The target was a eukaryotic NOT2/NOT3/NOT5 C-terminal domain-containing protein.

Target sequence: MENAYPTPSYYPEEPQKTYENPEIFKKYDVDTLFFIFYYQQGTYQQYLAARELKRQSWRFHKKYYTWFQRLEEPKQITEEYEQGTYIYFDYEGLWCKRKKTEFKFEYCYLEDADLD

Starting minibinder sequence: MTRAQIHFYRKLRLFLIFVGRLDFLSPERIKALEELTKETKENIKKLAGSENPEFIKKVQDLFDIMANIVVEAIPEYVLANN

Co-folded model of the target and the binder:
């Protein structure tokens, strides 16, 4: 048995349905979305976190296994890659967003499945 | 340390970094996480001699329990800022 709290109500009233609701994910800060993505792998909550991250213009890089977001318009765009300055999530070091300059984001590593 | 131990100790450190930034966890949730962290560390130690699949699964299950405790608390905090 988990150590159940003497709770006012949040255990009895469907707490799982609350964080399965797509609309609440729009209210989460990005650190929370990354936490759900990395720590609840294989769940519907991970899917919802990924969908919200993509809505906020984050893209998943399959080689680095993390999320990138353009900081500015890329300096170069070709059919195979784009290159410029990005923000990425440091899920292995300090659990924070970091900047990466002169980064070549190769489209072969882009996870581009549409999430409905 | 084994590869599994390195992975799980890193995962635990990062978990604690994220949780340490939160200021909305109830004392009961904090206590549960502290006890589960201790249990998780003890189970990671069991991987020192071999990467026994049953011990690996136990550690993974403990991470799942800890993550659920944190995630279940987040909606209350977020909704308080209506």
């Amino acid at each position: 048995m988990e150590n159940a709290y003497p709770t006012p109500s949040y255990y009895p009233e469907e707490p799982q349905k609350t964080y399965e609701n797509p609309e609440i994910f729009k209210k989460y800060d990005v650190d929370t979305l990354f936490f759900i993505f990395y720590y609840q792998q294989g769940t519907y909550q991970q899917y919802l976190a990924a969908r919200e991250l993509k809505r906020q213009s984050w893209r998943f890089h399959k080689k680095y296994y993390t999320w990138f977001q353009r900081l500015e318009e890329p300096k170069q765009i070709t059919e195979e890659y784009e290159q410029g300055t990005y923000i990425y999530f440091d899920y292995e070091g300090l659990w924070c967003k970091r900047k990466k300059t002169e980064f070549k984001f190769e489209y072969c590593y882009l996870e581009d499945a549409d999430l409905d | 340390m084994t590869r599994a131990q390195i992975h799980f100790y890193r995962k635990l450190r990062l978990f604690l970094i994220f949780v340490g930034r939160l200021d909305f966890l109830s004392p009961e949730r904090i206590k549960a996480l502290e006890e589960l962290t201790k249990e998780t560390k003890e189970n990671i130690k069991k991987l020192a001699g071999s990467e026994n699949p049953e011990f690996i699964k136990k550690v993974q299950d403990l991470f799942d329990i800890m993550a659920n405790i944190v995630v279940e608390a987040i909606p209350e905090y977020v909704l308080a800022n209506n």

All structures and effects on binding described here were inferred by computation rather than measured.

## Design 1: position 14

Changing L to P at position 14, in the binder's first helix, improved the modelled interface. Leucine had rested against target E92 and W95; proline kept both and added Y91. Binder I17 also gained contact with target L94, while binder R13 lost its hydrogen bonds to the backbone of target E92 and G93. Proline usually strains a helix, but here its compact ring may have allowed a closer fit against the target loop. This became the working design.

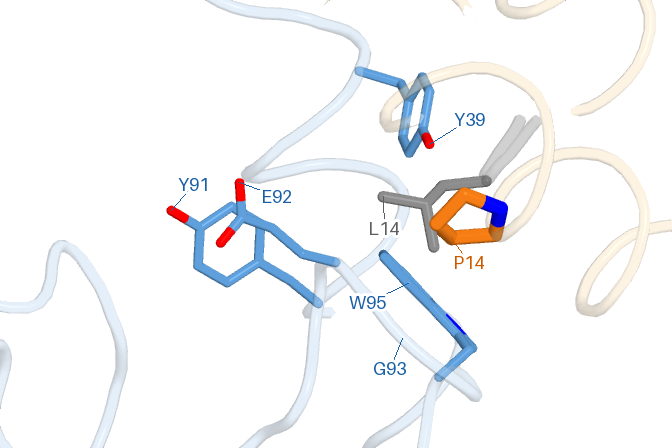
L to P at position 14, with the old side chain in gray, the new one in orange, and target Y39, Y91, E92, G93 and W95 in blue. The close-ups each come from a single predicted structure, whose polar contacts are dashed; the text follows the consensus of the predictions, so the two can differ.

## Design 2: position 21

With R to H at position 21, in the first helix, the design ranked worse than the working design. Arginine had hydrogen-bonded to the backbone of target L94 and W95, whereas histidine made no lasting target contact. It was probably too short to reach those backbone groups, and arginine was retained.

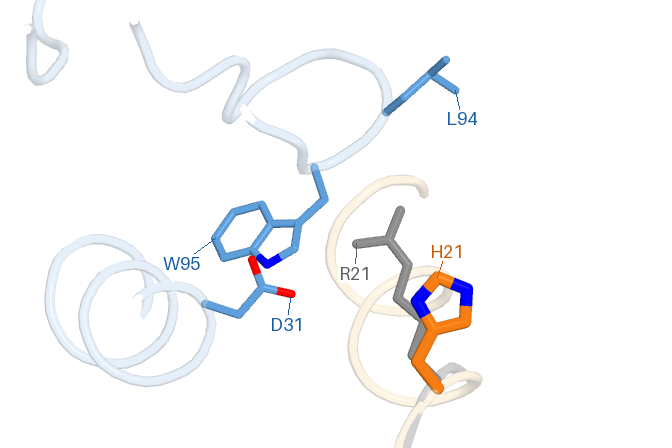
R to H at position 21, with target D31, L94 and W95.

## Design 3: position 18

The edit F to L at position 18 made the modelled interaction much weaker and was discarded. From the first helix, phenylalanine had touched target D31, T32, F35 and W95; leucine reached only F35 and W95. The binder shifted, gaining contact with target I36 but losing contacts that included binder K11 with target Y39. The broad aromatic ring appeared to fill a space that leucine could not.

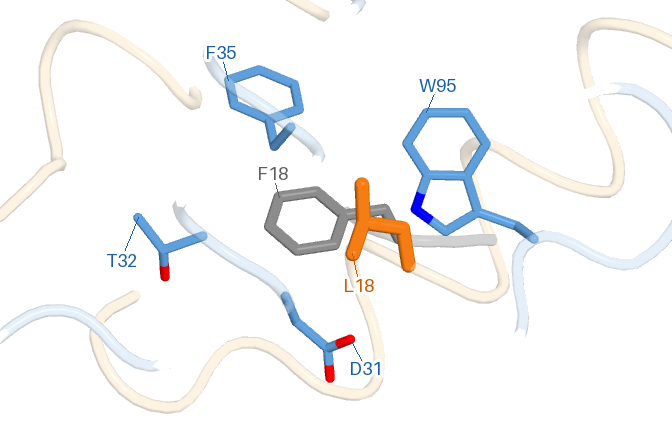
F to L at position 18, with target D31, T32, F35 and W95.

## Design 4: position 82

Changing N to Q at position 82, the binder's last residue, left the ranking about the same. Both amides only grazed target K27, so extra length apparently offered little at this loop position. Asparagine stayed.

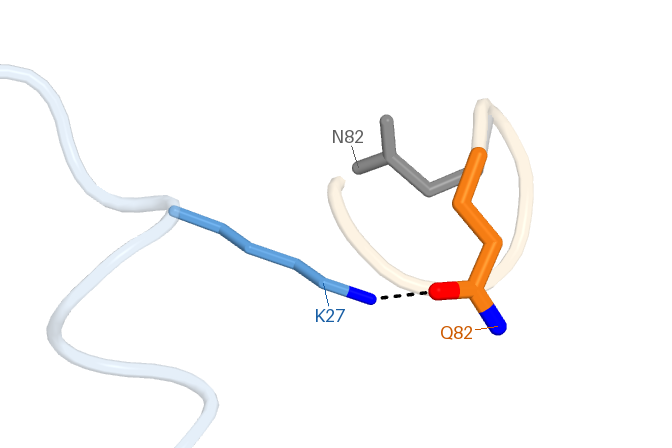
N to Q at position 82, beside target K27.

## Design 5: position 63

The modelled interface deteriorated sharply with F to S at position 63, in the third helix. Phenylalanine had lain against target Y39, but the serine variant could not be placed reliably on the target and was dropped. A small polar side chain probably removed packing that supported the interface, the binder's own fold, or both.

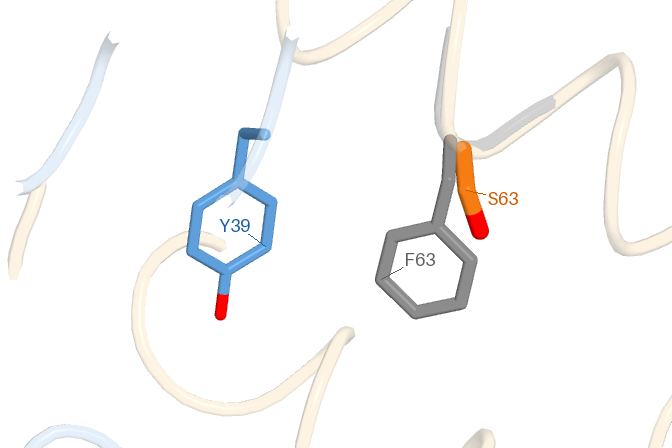
F to S at position 63, overlaid on the earlier design's pose, with target Y39.

## Design 6: position 68

After the edit N to V at position 68, in the third helix, the modelled interaction was essentially unchanged. Asparagine had formed a hydrogen bond with target Q40, which the nonpolar valine merely brushed. That bond therefore seemed to contribute little. The edit was not carried forward.

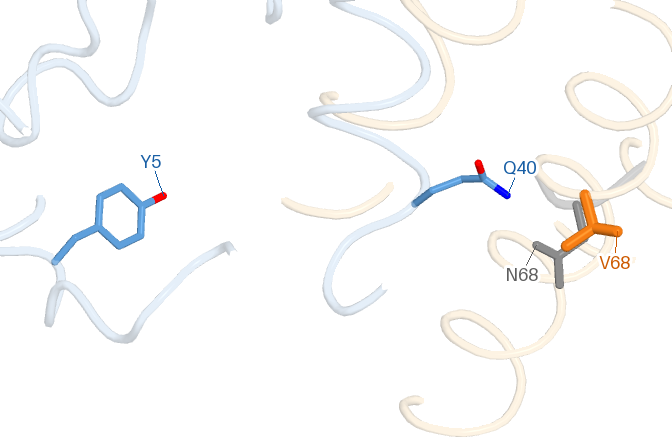
N to V at position 68, with target Y5 and Q40.

## Design 7: position 65

The design carrying I to V at position 65 ranked far worse and was set aside. This third-helix isoleucine had made no persistent target contact, yet with valine the binder's placement became uncertain. The interface contacts did not explain the result; poorer packing within the binder was one possibility.

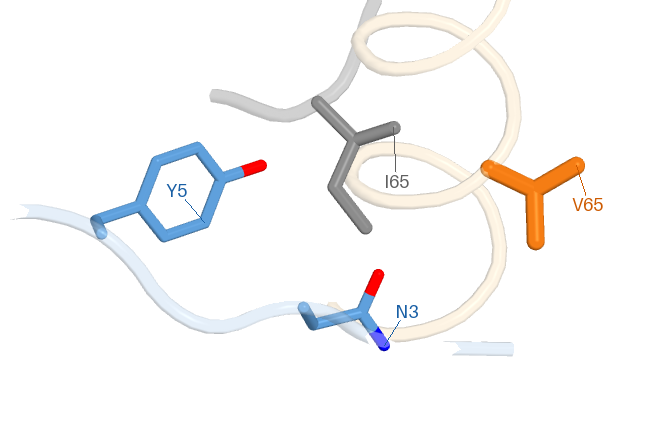
I to V at position 65, overlaid on the earlier design's pose, with target N3 and Y5.

## Design 8: position 68

Changing N to K at position 68 made no appreciable difference to the ranking. Lysine gave up the hydrogen bond to target Q40 and found no stable partner, while binder N82 settled against target K27. As with valine, the bond appeared dispensable. The working design kept asparagine.

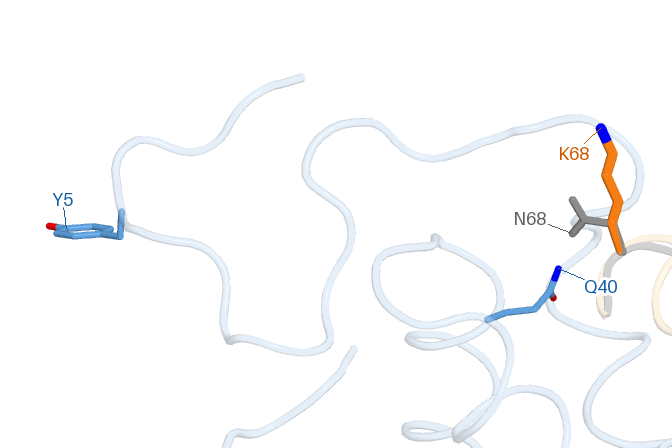
N to K at position 68, with target Y5 and Q40.

## Design 9: position 68

With N to D at position 68, the modelled interface neither improved nor deteriorated, and the edit was not adopted. Aspartate preserved the hydrogen bond to target Q40. Since nonpolar, positive and negative replacements all fared alike, this site seemed to place little demand on side-chain chemistry.

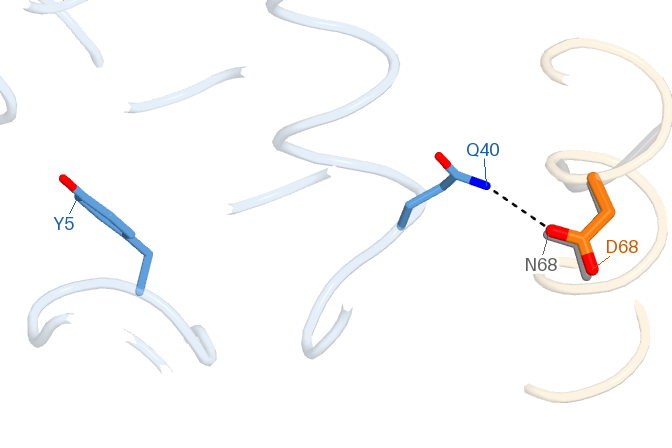
N to D at position 68, with target Y5 and Q40.

## Design 10: position 71

The edit V to F at position 71, in the third helix, ranked about level with the working design. Valine had contacted target F35 and Q40; phenylalanine kept Q40 and exchanged F35 for I36 and Q45. The new contacts may simply have offset the lost one. Valine remained.

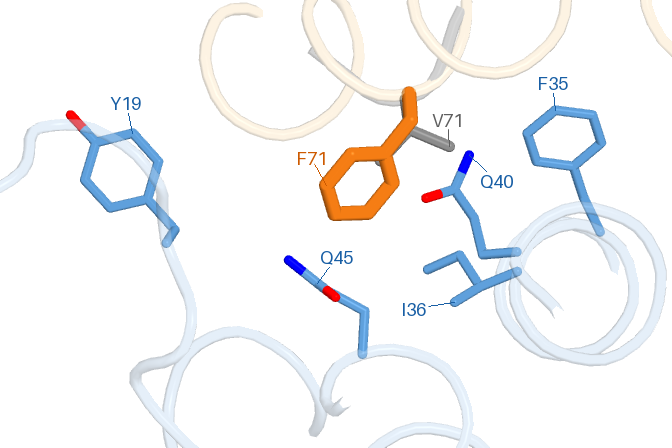
V to F at position 71, with target Y19, F35, I36, Q40 and Q45.

## Design 11: position 21

The modelled interaction became much weaker with R to V at position 21, which was rejected. Valine lost the hydrogen bonds to the backbone of target L94 and W95 and made no steady contact in their place. The binder also moved, separating its F18 from target T32 and breaking the bond from its N68 to target Q40. Together with the histidine result, this suggested that arginine's reach and hydrogen-bond donors helped anchor the first helix.

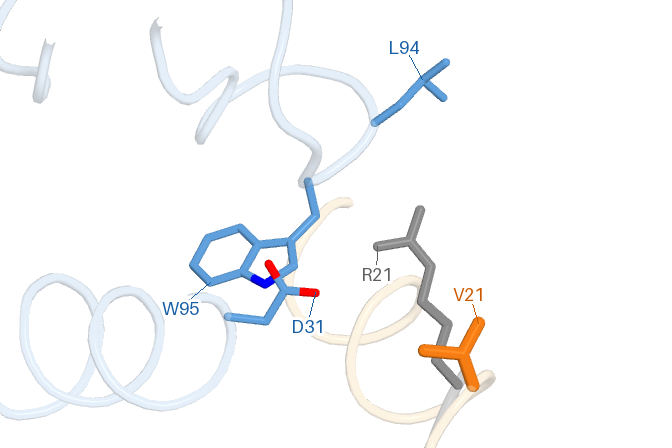
R to V at position 21, with target D31, L94 and W95.

## Design 12: position 70

Changing V to Y at position 70, in the third helix, produced a design that ranked far worse. Valine had sat against target F35, whereas no dependable arrangement of the complex emerged with tyrosine. The large ring probably overfilled a space suited to a compact hydrophobic residue. Valine was kept.

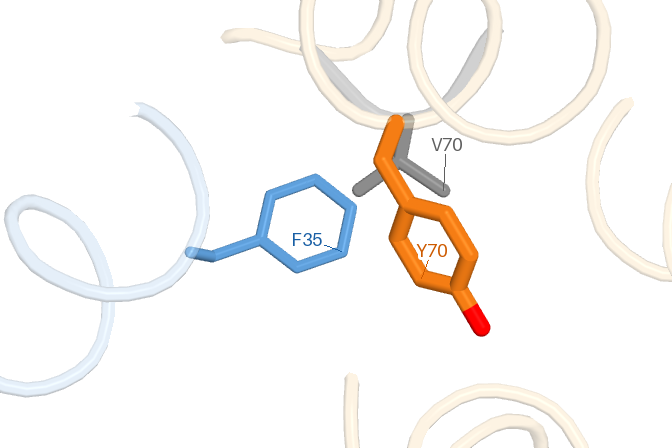
V to Y at position 70, overlaid on the earlier design's pose, with target F35.

## Design 13: position 74

With I to K at position 74, the modelled interface deteriorated severely. Isoleucine, in the third helix, had nestled against target Y28 and T32; the lysine variant had no well-defined position on the target. Burying a charge in place of a branched hydrocarbon was a likely cause, and the edit was discarded.

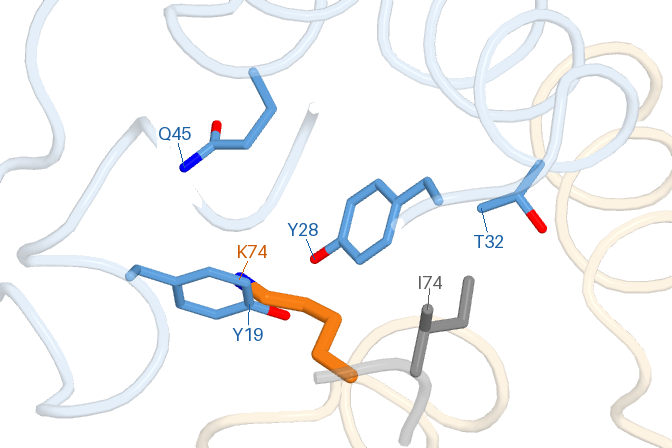
I to K at position 74, overlaid on the earlier design's pose, with target Y19, Y28, T32 and Q45.

## Design 14: position 67

The edit A to N at position 67, in the third helix, greatly weakened the modelled interaction. Alanine had fitted against target F35 and Y39. Asparagine kept Y39 and added a hydrogen bond to its backbone, but lost F35, and the binder shifted, breaking the bond between its N68 and target Q40. The new hydrogen bond apparently could not compensate for a larger, polar group in a tight aromatic site. Alanine stayed.

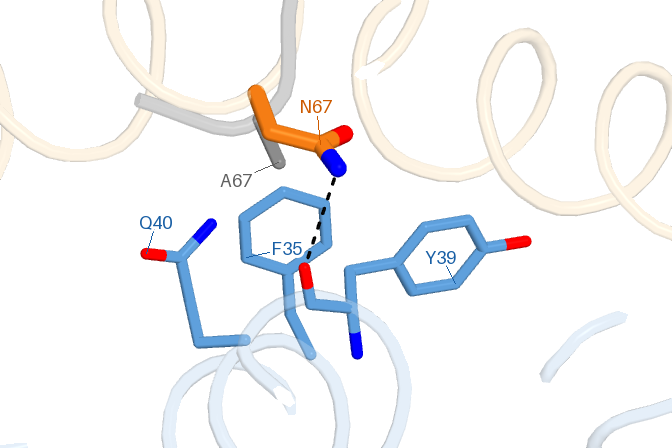
A to N at position 67, with target F35, Y39 and Q40.

## Design 15: position 75

Changing P to K at position 75, in the third helix, made the modelled interaction stronger. Proline had touched target Y19; lysine instead formed a salt bridge with target E20 and lay against I24. Binder V71 gained contact with target I36, while binder F18 lost target T32. Lysine plausibly suited the site by pairing its charged tip with an acid and its hydrocarbon stem with a nonpolar neighbour, although removing proline may also have relaxed the helix. The edit joined P14 in the working design.

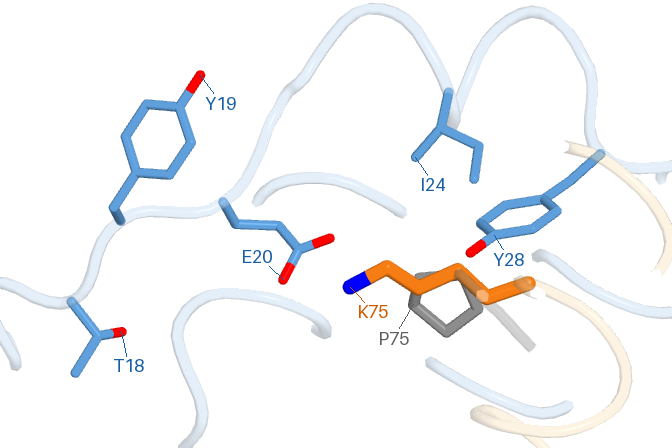
P to K at position 75, with target T18, Y19, E20, I24 and Y28.

## Design 16: position 15

The ranking held steady with F to L at position 15, in the first helix. Leucine preserved the contacts with target F35 and Y39, including the backbone hydrogen bond to Y39. In contrast to position 18, a sizeable hydrophobic side chain seemed sufficient without a ring. Phenylalanine was retained.

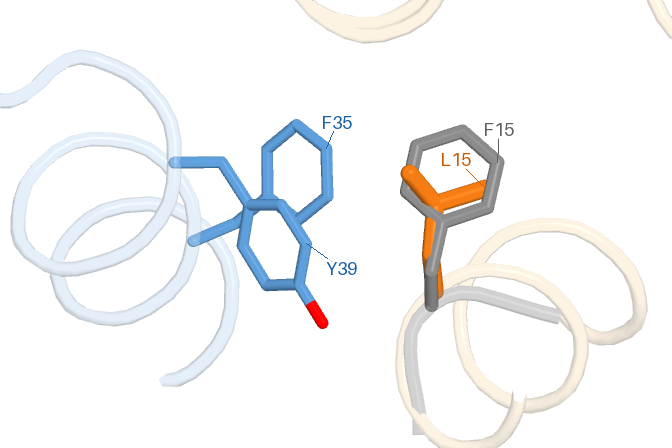
F to L at position 15, with target F35 and Y39.

## Design 17: position 78

With V to E at position 78, late in the third helix, the modelled interaction stayed about as strong. Valine had contacted target I24, K27 and Y28; glutamate kept only Y28 and came near the similarly charged D29. These contacts did not explain the tolerance, though solvent exposure may have softened the repulsion. The edit was not kept.

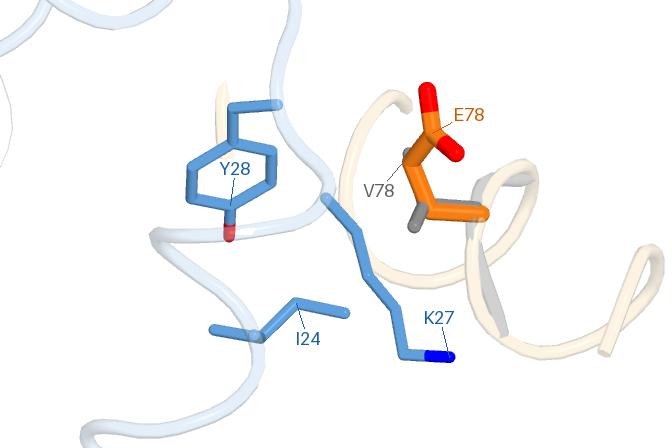
V to E at position 78, with target I24, K27 and Y28.

## Design 18: position 63

The design with F to Y at position 63 ranked about the same and was not adopted. Tyrosine maintained the contact with target Y39, and binder F18 regained target T32. Set beside the serine result, this suggested that a hydroxyl was acceptable as long as the bulk of the ring remained.

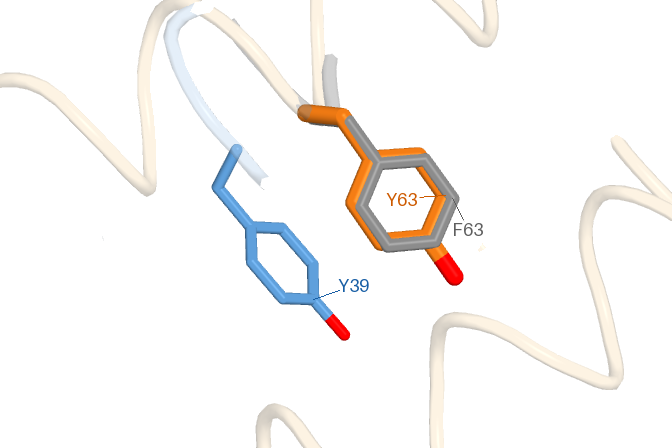
F to Y at position 63, beside target Y39.

## Design 19: position 7

Changing H to F at position 7, in the first helix, left the modelled interface no better or worse. Neither residue engaged the target consistently. Binder R10 gained packing and a salt bridge with target E92, without evident benefit, and histidine stayed.

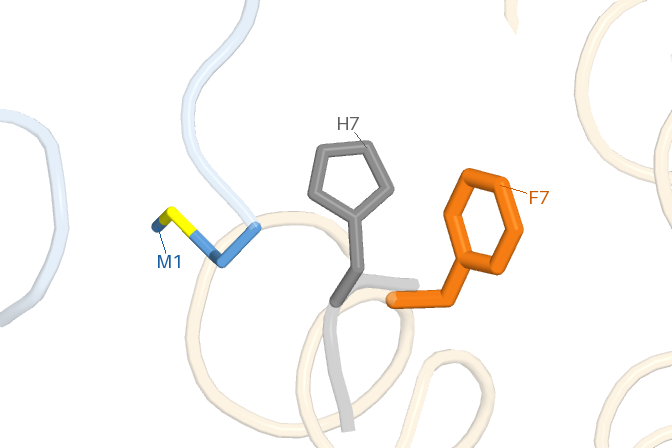
H to F at position 7, with target M1.

## Final design and target preferences

The best design combined L to P at position 14 with P to K at position 75. It ranked far better than the starting design, and its interface was predicted with confidence.

Final sequence: MTRAQIHFYRKLRPFLIFVGRLDFLSPERIKALEELTKETKENIKKLAGSENPEFIKKVQDLFDIMANIVVEAIKEYVLANN

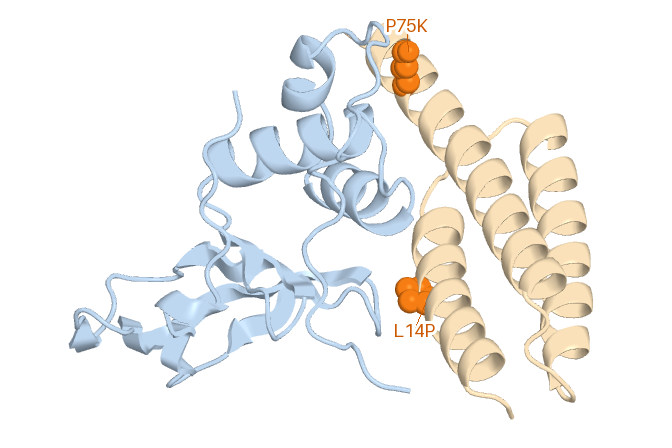
The final complex, with the target in pale blue, the binder in pale orange and the side chains that differ from the start as orange spheres.

The predictions favored a binder whose first and third helices covered the target's aromatic surface around Y28, F35, Y39 and W95. On the first helix, they favored proline at position 14 against target Y91, E92 and W95, a sizeable hydrophobic residue at 15, an aromatic ring at 18, and arginine at 21 to reach the backbone of target L94 and W95. On the third, they favored an aromatic residue at 63, small alanine at 67, compact valine at 70, hydrophobic isoleucine at 74, and lysine at 75 beside target E20. Binder positions 7, 68, 71, 78 and 82 tolerated the replacements tried.

The changes to avoid, according to the predictions, were shrinking binder residues 18 or 63, shortening 21, placing larger polar groups at 67 or 70, introducing a charge at 74, and trimming I65, even though it made no steady contact with the target.